Designing a nanobody against a Hypervirulence associated protein TUDOR domain-containing protein

The target is the Hypervirulence associated protein TUDOR domain-containing protein from Gammaproteobacteria, or possibly one domain of it: MRDRVRLNPGEELKLEGSRTKGPLGETEIDTYSVINKAGEVVGSVVHSDHTAIKGFKRTQTLVQKDAEGSVLVDKRW

The starting binder is this nanobody, numbered sequentially along its chain like the target: QVQLVETGGGLVQPGGSLRLSCTASGFIDDAELTTWYRQAPGKQRELVAVINYDGDFTNYTDSVRGRFTISRDNTKNMVYLQMNSLKPEDTAVYYCNVVSNHSWGQGTQVTVSS

The predicted pose of the binder on its target:
Amino acid sequence: MRDRVRLNPGEELKLEGSRTKGPLGETEIDTYSVINKAGEVVGSVVHSDHTAIKGFKRTQTLVQKDAEGSVLVDKRW
Amino acid sequence: QVQLVETGGGLVQPGGSLRLSCTASGFIDDAELTTWYRQAPGKQRELVAVINYDGDFTNYTDSVRGRFTISRDNTKNMVYLQMNSLKPEDTAVYYCNVVSNHSWGQGTQVTVSS
């Protein structure tokens, strides 16, 4: 998923939470802050990774927002 | 598809305090980051404070660090912004949102005026 995130020079992702959901843990959700080199939060990312119980089809989503709350990335694959 | 409702704004004097509340009118994934933003007239909306679901990560924009505190009560599905030592520069409409939600609520007006 990192290859789909848009980072300016000096910005890094910091993992802020990770959760599994569903009775079999079939959905993993990871949340990140985007931190600039001054240590400020300038954005956020949420990534979900779902594996269907039957057939094991994998679906991922990625949403990235900037410091204004505007959507930079909104992908599903 | 989720409506967020901001409450608790008002008119206060410099140095005063307010507590804002954020509630959702629908399902929000509890893994989300919840963020308070603000928008002053004629300015871009800016990030103010962020909290994760467990409440063990918080961060703030520098202009409010030490004065504002973000917190949450998951038993009530609420996120709060405690605003202390308010300044005229804090005057804005305040919004809350989560990362996956692209719609904005009405916000709540905070006015700090002598």

Every structure and binding outcome here comes from computation, not from experiment.

1. What does E32W, a large aromatic side chain in the binder's CDR1, do to the starting design? Predicted binding is weaker. Glu32 only grazes the target's Thr31 and Val46, but with tryptophan there the complex cannot be modelled reliably. The indole ring may need more room than the site offers. The starting design remains the parent, the best design so far, on which the next change is made.

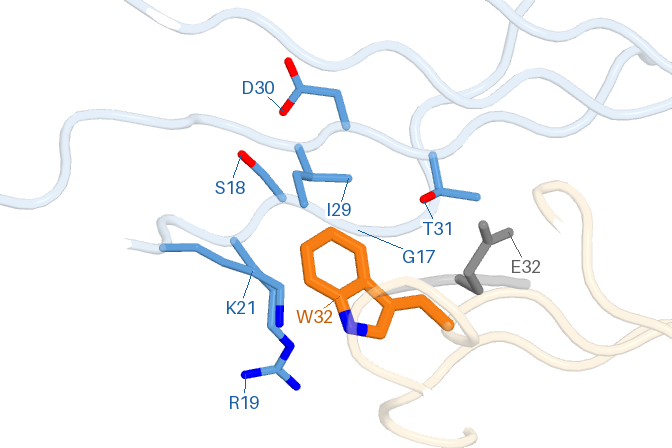
E32W is shown near the target's Arg19, Ile29 and Thr31, with the old side chain gray, the new one orange and target residues blue. Dashes in these pictures mark polar contacts in a single prediction; the text follows the consensus of the predictions, so the two can differ.

2. What happens when V99T swaps a methyl group for a hydroxyl in CDR3? The change is expected to enhance affinity greatly. Val99 rests against the target's strand residues Ser44, Val45 and Val46. Threonine has nearly the same shape, keeps that packing and adds a hydrogen bond to Ser44, although the backbone bond to the target's Lys65 drops out. Gaining a polar partner without sacrificing fit probably explains the result. This variant becomes the parent.

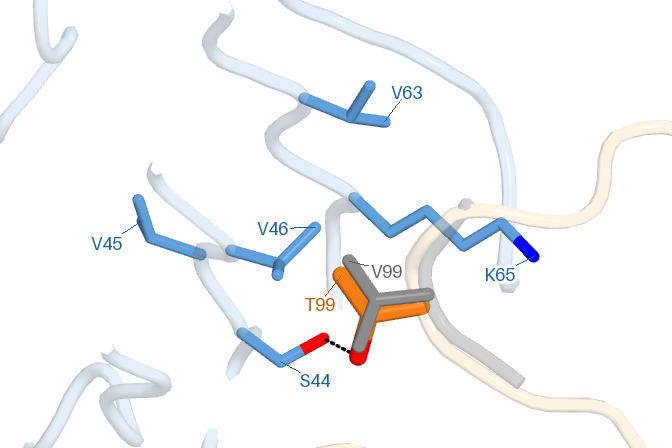
V99T is shown with the target's Ser44, Val45, Val46 and Lys65.

3. How does N101D, a negative charge in CDR3, fare? Predicted binding is much weaker. Asp101 keeps the backbone hydrogen bond that Asn101 makes to the target's Lys65, but forms no salt bridge with it. The binder's Asn97 and Thr99 even gain hydrogen bonds to that lysine, so the contacts do not explain the loss. The parent keeps Asn101.

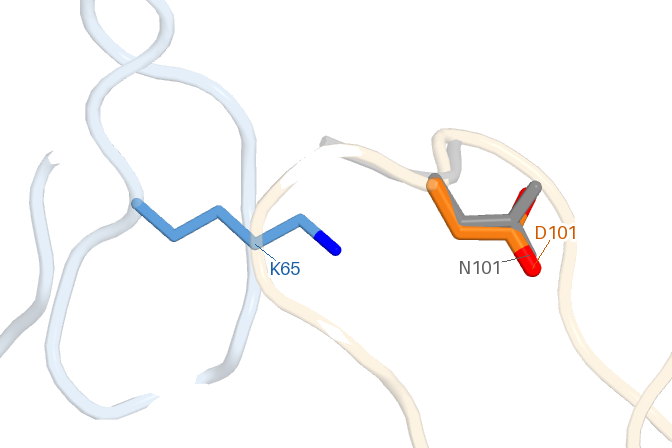
N101D is shown with the target's Lys65.

4. What follows from N59G, which removes a CDR2 side chain? It is expected to reduce affinity. Asn59 lies against Val41 in a target loop, whereas glycine hardly reaches it. The lost packing is a likely cause, and glycine may also make the backbone more flexible. The change is dropped.

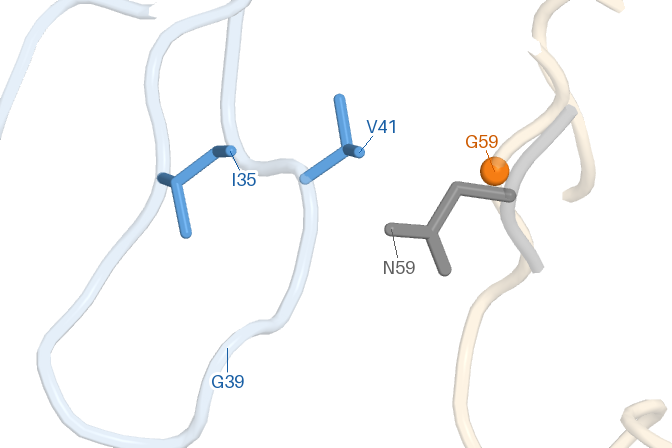
N59G is shown with the target's Ile35, Gly39 and Val41.

5. What do two histidines in CDR2, Y53H/N59H, bring? Predicted binding is stronger. His59 lies against the target's Glu40 as well as Val41 and hydrogen bonds to the Val41 backbone. Tyr53 only brushes the target's Arg19 in the parent, and His53 has no lasting contact. Elsewhere, the binder's Asp29 and Ala31 gain packing on the target's Ile29 and Ser18, while its Asp30 loses a salt bridge to Lys21 and its Val50 leaves Val41. A ring that both packs and hydrogen bonds seems well suited to position 59, but this trial cannot separate the changes. Both are carried forward.

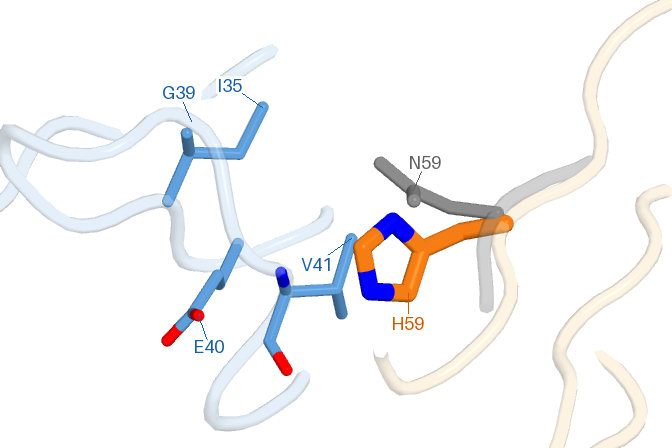
N59H is shown with the target's Ile35, Glu40 and Val41.

6. Does it matter if F57K replaces an aromatic ring in CDR2 with lysine? Predicted binding is about the same. Like Phe57, Lys57 lies along the target's Glu16, and it adds a hydrogen bond to the backbone of Leu15. The binder's His53 gains a bond to Arg19, but His59 gives up its Glu40 contact and its Val41 backbone bond while picking up Lys14. Gains and losses may simply cancel, and the parent is unchanged.

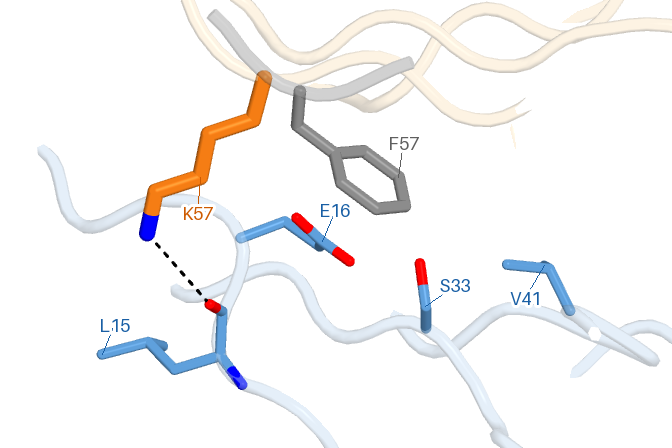
F57K is shown with the target's Leu15, Glu16, Ser33 and Val41.

7. Where does F57S/T99L/S100G, spanning CDR2 and CDR3, take the design? It is expected to reduce affinity sharply. Ser57 hydrogen bonds to the target's Lys14 and Glu16, but Leu99 loses threonine's bond to Ser44 and its close fit against that strand. Gly100, like Ser100, makes only glancing contacts, and the binder's Asp29 loses its salt bridge to Lys21. Leucine's different shape is a plausible cause, though no change is tested alone. None is kept.

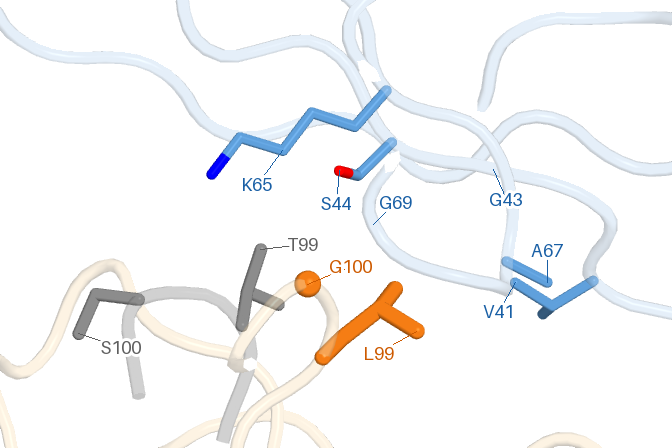
T99L and S100G are shown near the target's Val41, Ser44, Lys65 and Ala67, with the old binder laid onto the new pose.

8. What is the effect of D30E/A31S/N101Y, in CDR1 and CDR3? Predicted binding is far weaker. The binder's Glu30 preserves the salt bridge to the target's Arg19, its Ser31 the backbone bond to Thr31, and its Tyr101 the backbone bond to Lys65. Position 31 does lose its packing against the target's Ser18, and Asp29 slips off Ile29. These modest shifts hardly account for so large a drop, and the parent stays.

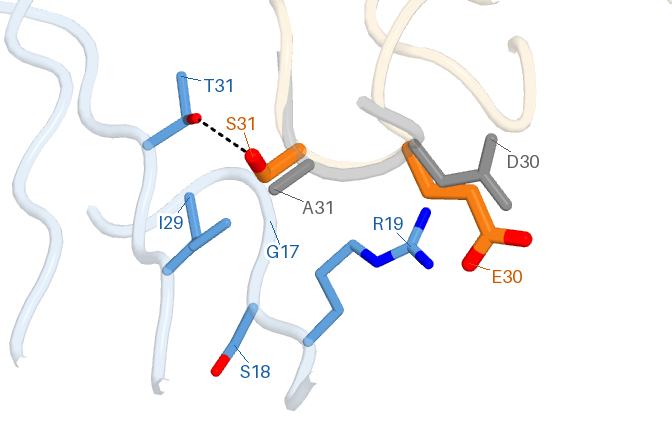
A31S and D30E are shown with the target's Ser18, Arg19, Ile29 and Thr31.

9. How does the design respond to N52T, an exchange of small polar residues in CDR2? Predicted binding becomes much weaker. Asn52 hydrogen bonds to the backbone of the target's Glu16, while Thr52 merely rests against that residue. Threonine is shorter and branched, and probably cannot place its polar group where the amide reaches. New bonds from the binder's Asp30 to Arg19 and Lys21 do not compensate, so Asn52 is retained.

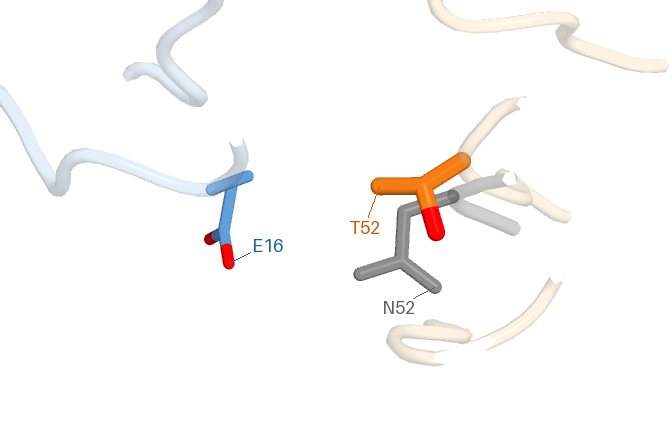
N52T is shown with the target's Glu16.

10. What if L33E puts an acid in place of a CDR1 leucine? This is expected to reduce affinity greatly. Leu33 sits against the target's Glu16 and Thr31, and the variant yields no dependable model of the complex. Glutamate would remove a hydrophobic contact and bring a negative charge close to Glu16, either of which could be costly. The parent keeps its leucine.

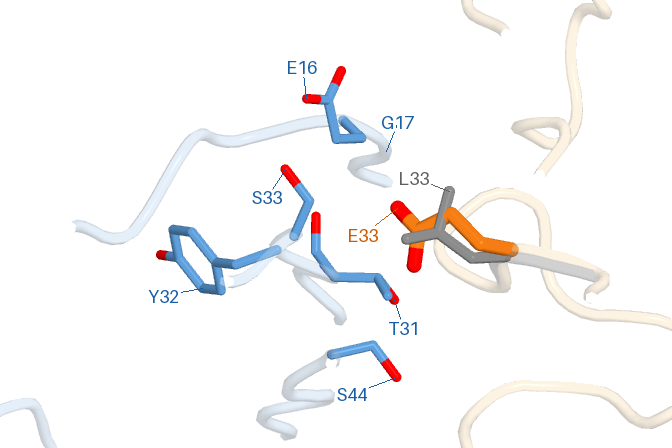
L33E is shown near the target's Glu16, Thr31 and Ser33, with the variant laid onto the earlier design's pose.

11. What does removing a CDR1 charge with D29S do? Predicted affinity is essentially unchanged. The binder's Asp29 forms a salt bridge with the target's Lys21 and leans on Ile29, whereas serine only skims Ile29. The neighboring binder residue Asp30, however, takes up a salt bridge to Lys21 and adds a backbone bond to Arg19. One acid apparently covers for the other. The change is not adopted.

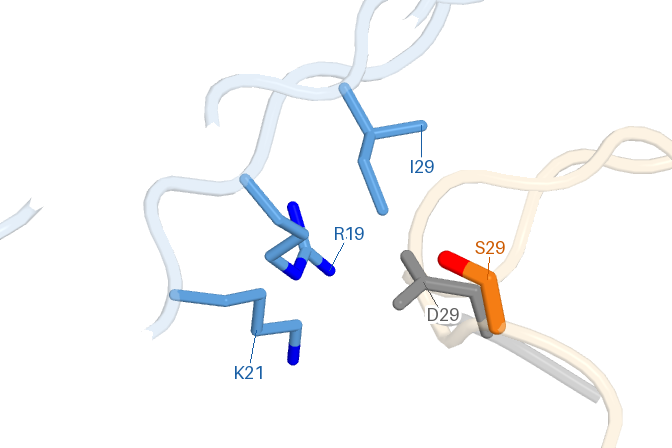
D29S is shown with the target's Arg19, Lys21 and Ile29.

12. How does N52H/S100V, in CDR2 and CDR3, compare with the parent? Predicted binding is far weaker. Val100 rests on the target's Val46 more firmly than serine does, but His52 loses the bond to the Glu16 backbone, and the binder's Leu33 loses its contact with Glu16 too. Trial 9 lacks the same hydrogen bond, which points toward position 52 without clearing Val100. Neither change is kept.

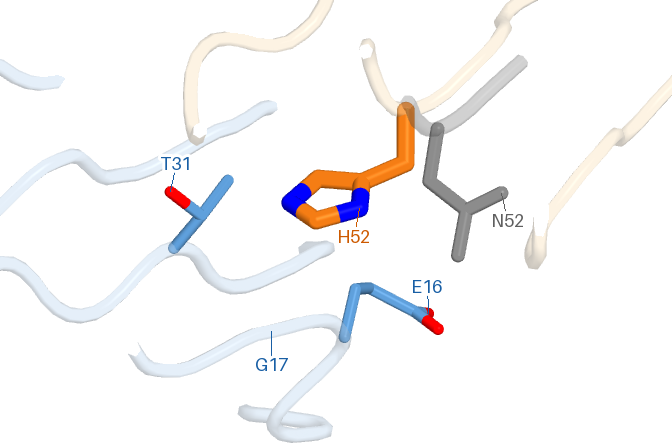
N52H is shown with the target's Glu16, Gly17 and Thr31.

13. What comes of L33E/F57R/T99I, one change in each CDR? A large reduction in affinity is expected. Arg57 forms a salt bridge with the target's Glu16 but also approaches the like-charged Lys14. Glu33 keeps leucine's packing partners while placing its own negative charge beside Glu16. Ile99 touches more of the target, including Thr31 and Val63, yet cannot make threonine's bond to Ser44. Since L33E is heavily penalized alone, it may suffice to explain the result. The parent stands.

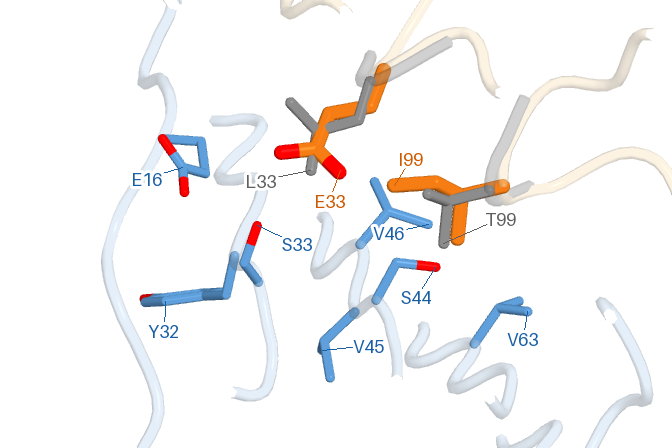
T99I and L33E are shown with the target's Glu16, Ser44, Val45, Val46 and Val63.

14. What about L33W/T99E, with bulk in CDR1 and charge in CDR3? Predicted binding is much weaker. No reliable placement of the binder emerges, so there are no new contacts to read. Tryptophan may crowd the place where Leu33 meets the target's Glu16 and Thr31, and glutamate may be too long and too charged for Thr99's site by Val45 and Val46. Both changes are discarded.

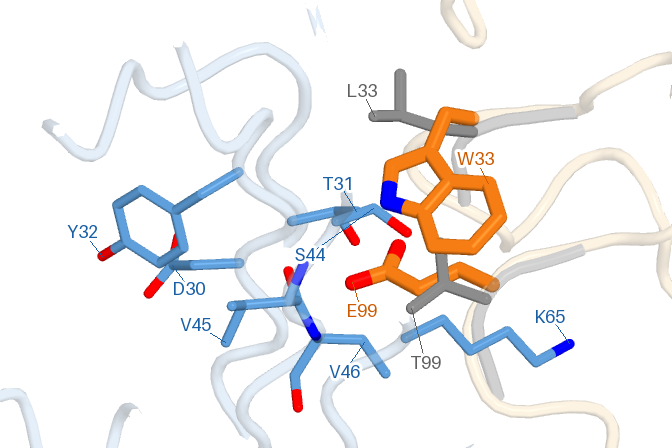
L33W and T99E are shown near the target's Thr31, Ser44, Val46 and Lys65, with the variant laid onto the earlier design's pose.

15. What does E32D/H53S/F57K do across CDR1 and CDR2? It is expected to enhance affinity. The shorter Asp32 settles against the target's Val46, which Glu32 only grazes. Ser53 hydrogen bonds to Arg19, where His53 has no steady partner, and Lys57 again bonds to the Leu15 backbone. The binder's Asp30 also regains its salt bridge to Lys21, though some CDR1 packing is lost. F57K alone makes little difference in trial 6, so the gain probably involves the other changes or the combination. All three enter the new parent.

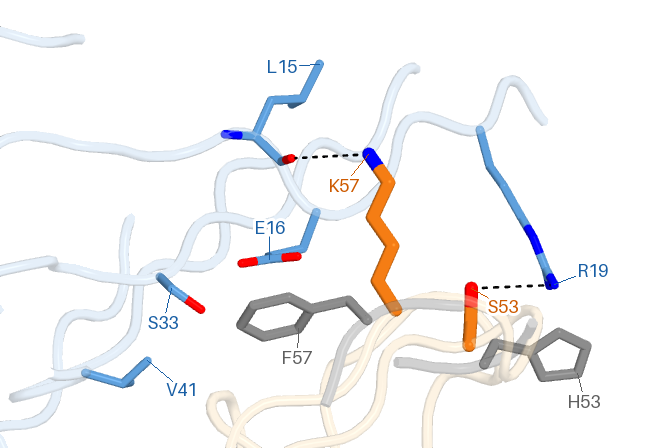
F57K and H53S are shown with the target's Leu15, Glu16 and Arg19.

16. How does this parent respond to D32S/L33V/S53D? Predicted binding is far weaker. The complex cannot be modelled with confidence. The changes alter the binder's contacts with the target's Val46, Glu16, Thr31 and Arg19 all at once. An aspartate near Arg19 looks attractive on paper, but its own effect cannot be judged here. The set is dropped.

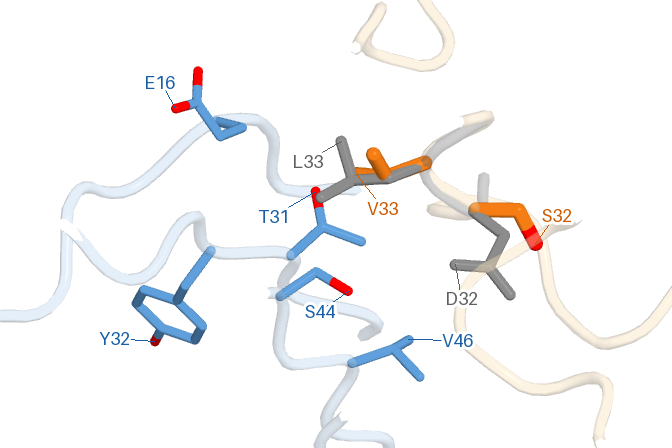
L33V and D32S are shown near the target's Glu16, Thr31 and Val46, with the variant laid onto the earlier design's pose.

17. What does L33V do by itself? It is expected to reduce affinity. Val33 still touches the target's Glu16 and Thr31, as Leu33 does, but the shorter side chain presumably fills the space less well. The loss is milder than in trial 16, suggesting that D32S, S53D or both add to the damage there. Leu33 stays.

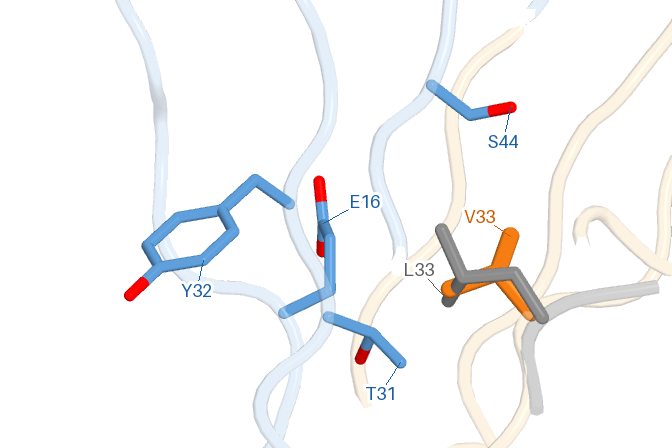
L33V is shown with the target's Glu16, Thr31, Tyr32 and Ser44.

18. What results from the larger side chains of D32Q/N52Y/V98Q? Predicted binding is much weaker. The binder's position on the target becomes uncertain. In the parent, Asp32 rests on the target's Val46, Asn52 bonds to the Glu16 backbone, and Val98 bonds through its own backbone to Lys65. Crowding is plausible, and trial 9 makes the loss of Asn52 a suspect, but the changes cannot be separated. None is carried forward.

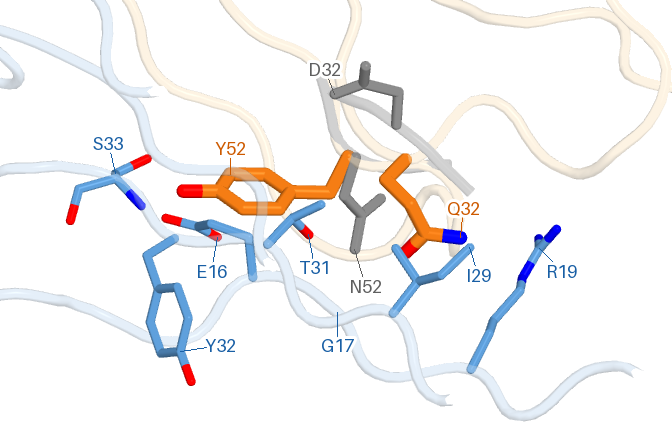
D32Q and N52Y are shown near the target's Glu16, Arg19 and Thr31, with the variant laid onto the earlier design's pose.

19. How does D30G/L33R, which makes CDR1 more positive, fare? It is expected to reduce affinity steeply. The modelling gives no trustworthy complex. Glycine cannot make the salt bridges that the binder's Asp30 forms with the target's Arg19 and Lys21. Arginine might in principle pair with the target's Glu16, but may be too long and polar for leucine's place. Either change could be responsible, and the parent is retained.

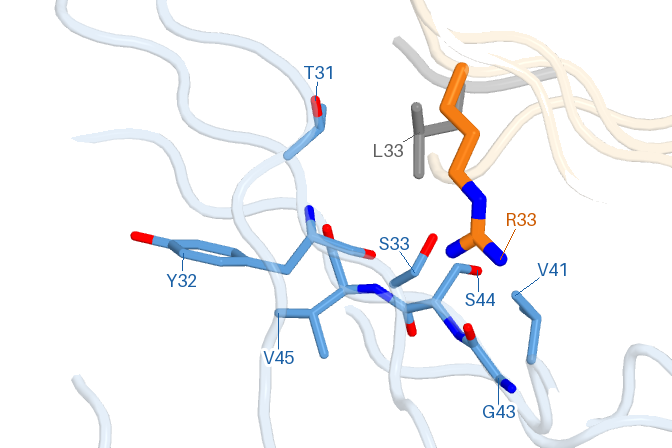
L33R is shown near the target's Thr31, Ser33, Val41 and Ser44, with the variant laid onto the earlier design's pose.

The best design overall comes from trial 15 and carries E32D/Y53S/F57K/N59H/V99T relative to the start. Its interface is modelled with confidence, and its predicted binding is far stronger than the starting design's.

Its sequence is: QVQLVETGGGLVQPGGSLRLSCTASGFIDDADLTTWYRQAPGKQRELVAVINSDGDKTHYTDSVRGRFTISRDNTKNMVYLQMNSLKPEDTAVYYCNVTSNHSWGQGTQVTVSS

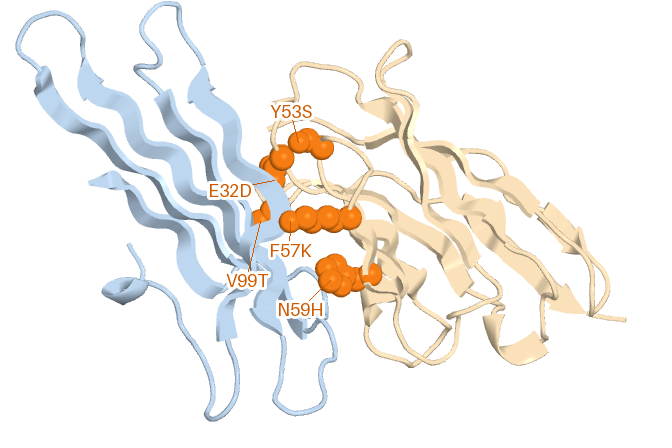
The whole final complex is shown with the target pale blue, the binder pale orange and the side chains that differ from the start as orange spheres.

Against this target, the predictions favor close fit with well-placed hydrogen bonds. The clearest preferences are at three binder positions. Threonine at 99 covers the target's strand from Ser44 to Val46 and bonds to Ser44. Asparagine at 52 reaches the backbone of the target's Glu16. Leucine at 33 lies against the target's Glu16 and Thr31, and is favored over both the smaller valine and the charged glutamate. Asparagine is also preferred to aspartate at binder position 101, for reasons the contacts leave unclear.

Around these, the predictions favor a substantial side chain at binder position 59, where the final histidine touches the target's Lys14, Glu16 and Val41 and hydrogen bonds to Glu16. Histidine there, Asp32 and Ser53 are supported only as parts of combinations, while position 57 accepts phenylalanine or lysine. The target's Arg19 and Lys21 are met by the binder's acidic Asp29, Asp30 and Asp54, of which Asp29 appears dispensable. The binder's Tyr37, Gln44, Arg45, Leu47 and Trp104 hold the target's loop from Ala67 to Gly69, and its His102 meets Val63, Val71 and Asp74, but none of these is varied.

The predictions argue against tryptophan at binder position 32, glycine at 59, an acid at 33 or 101, and giving up the hydrogen bond from 52. Every variant with a larger side chain at 33 or 99 also has much weaker predicted binding, although each carries other changes too.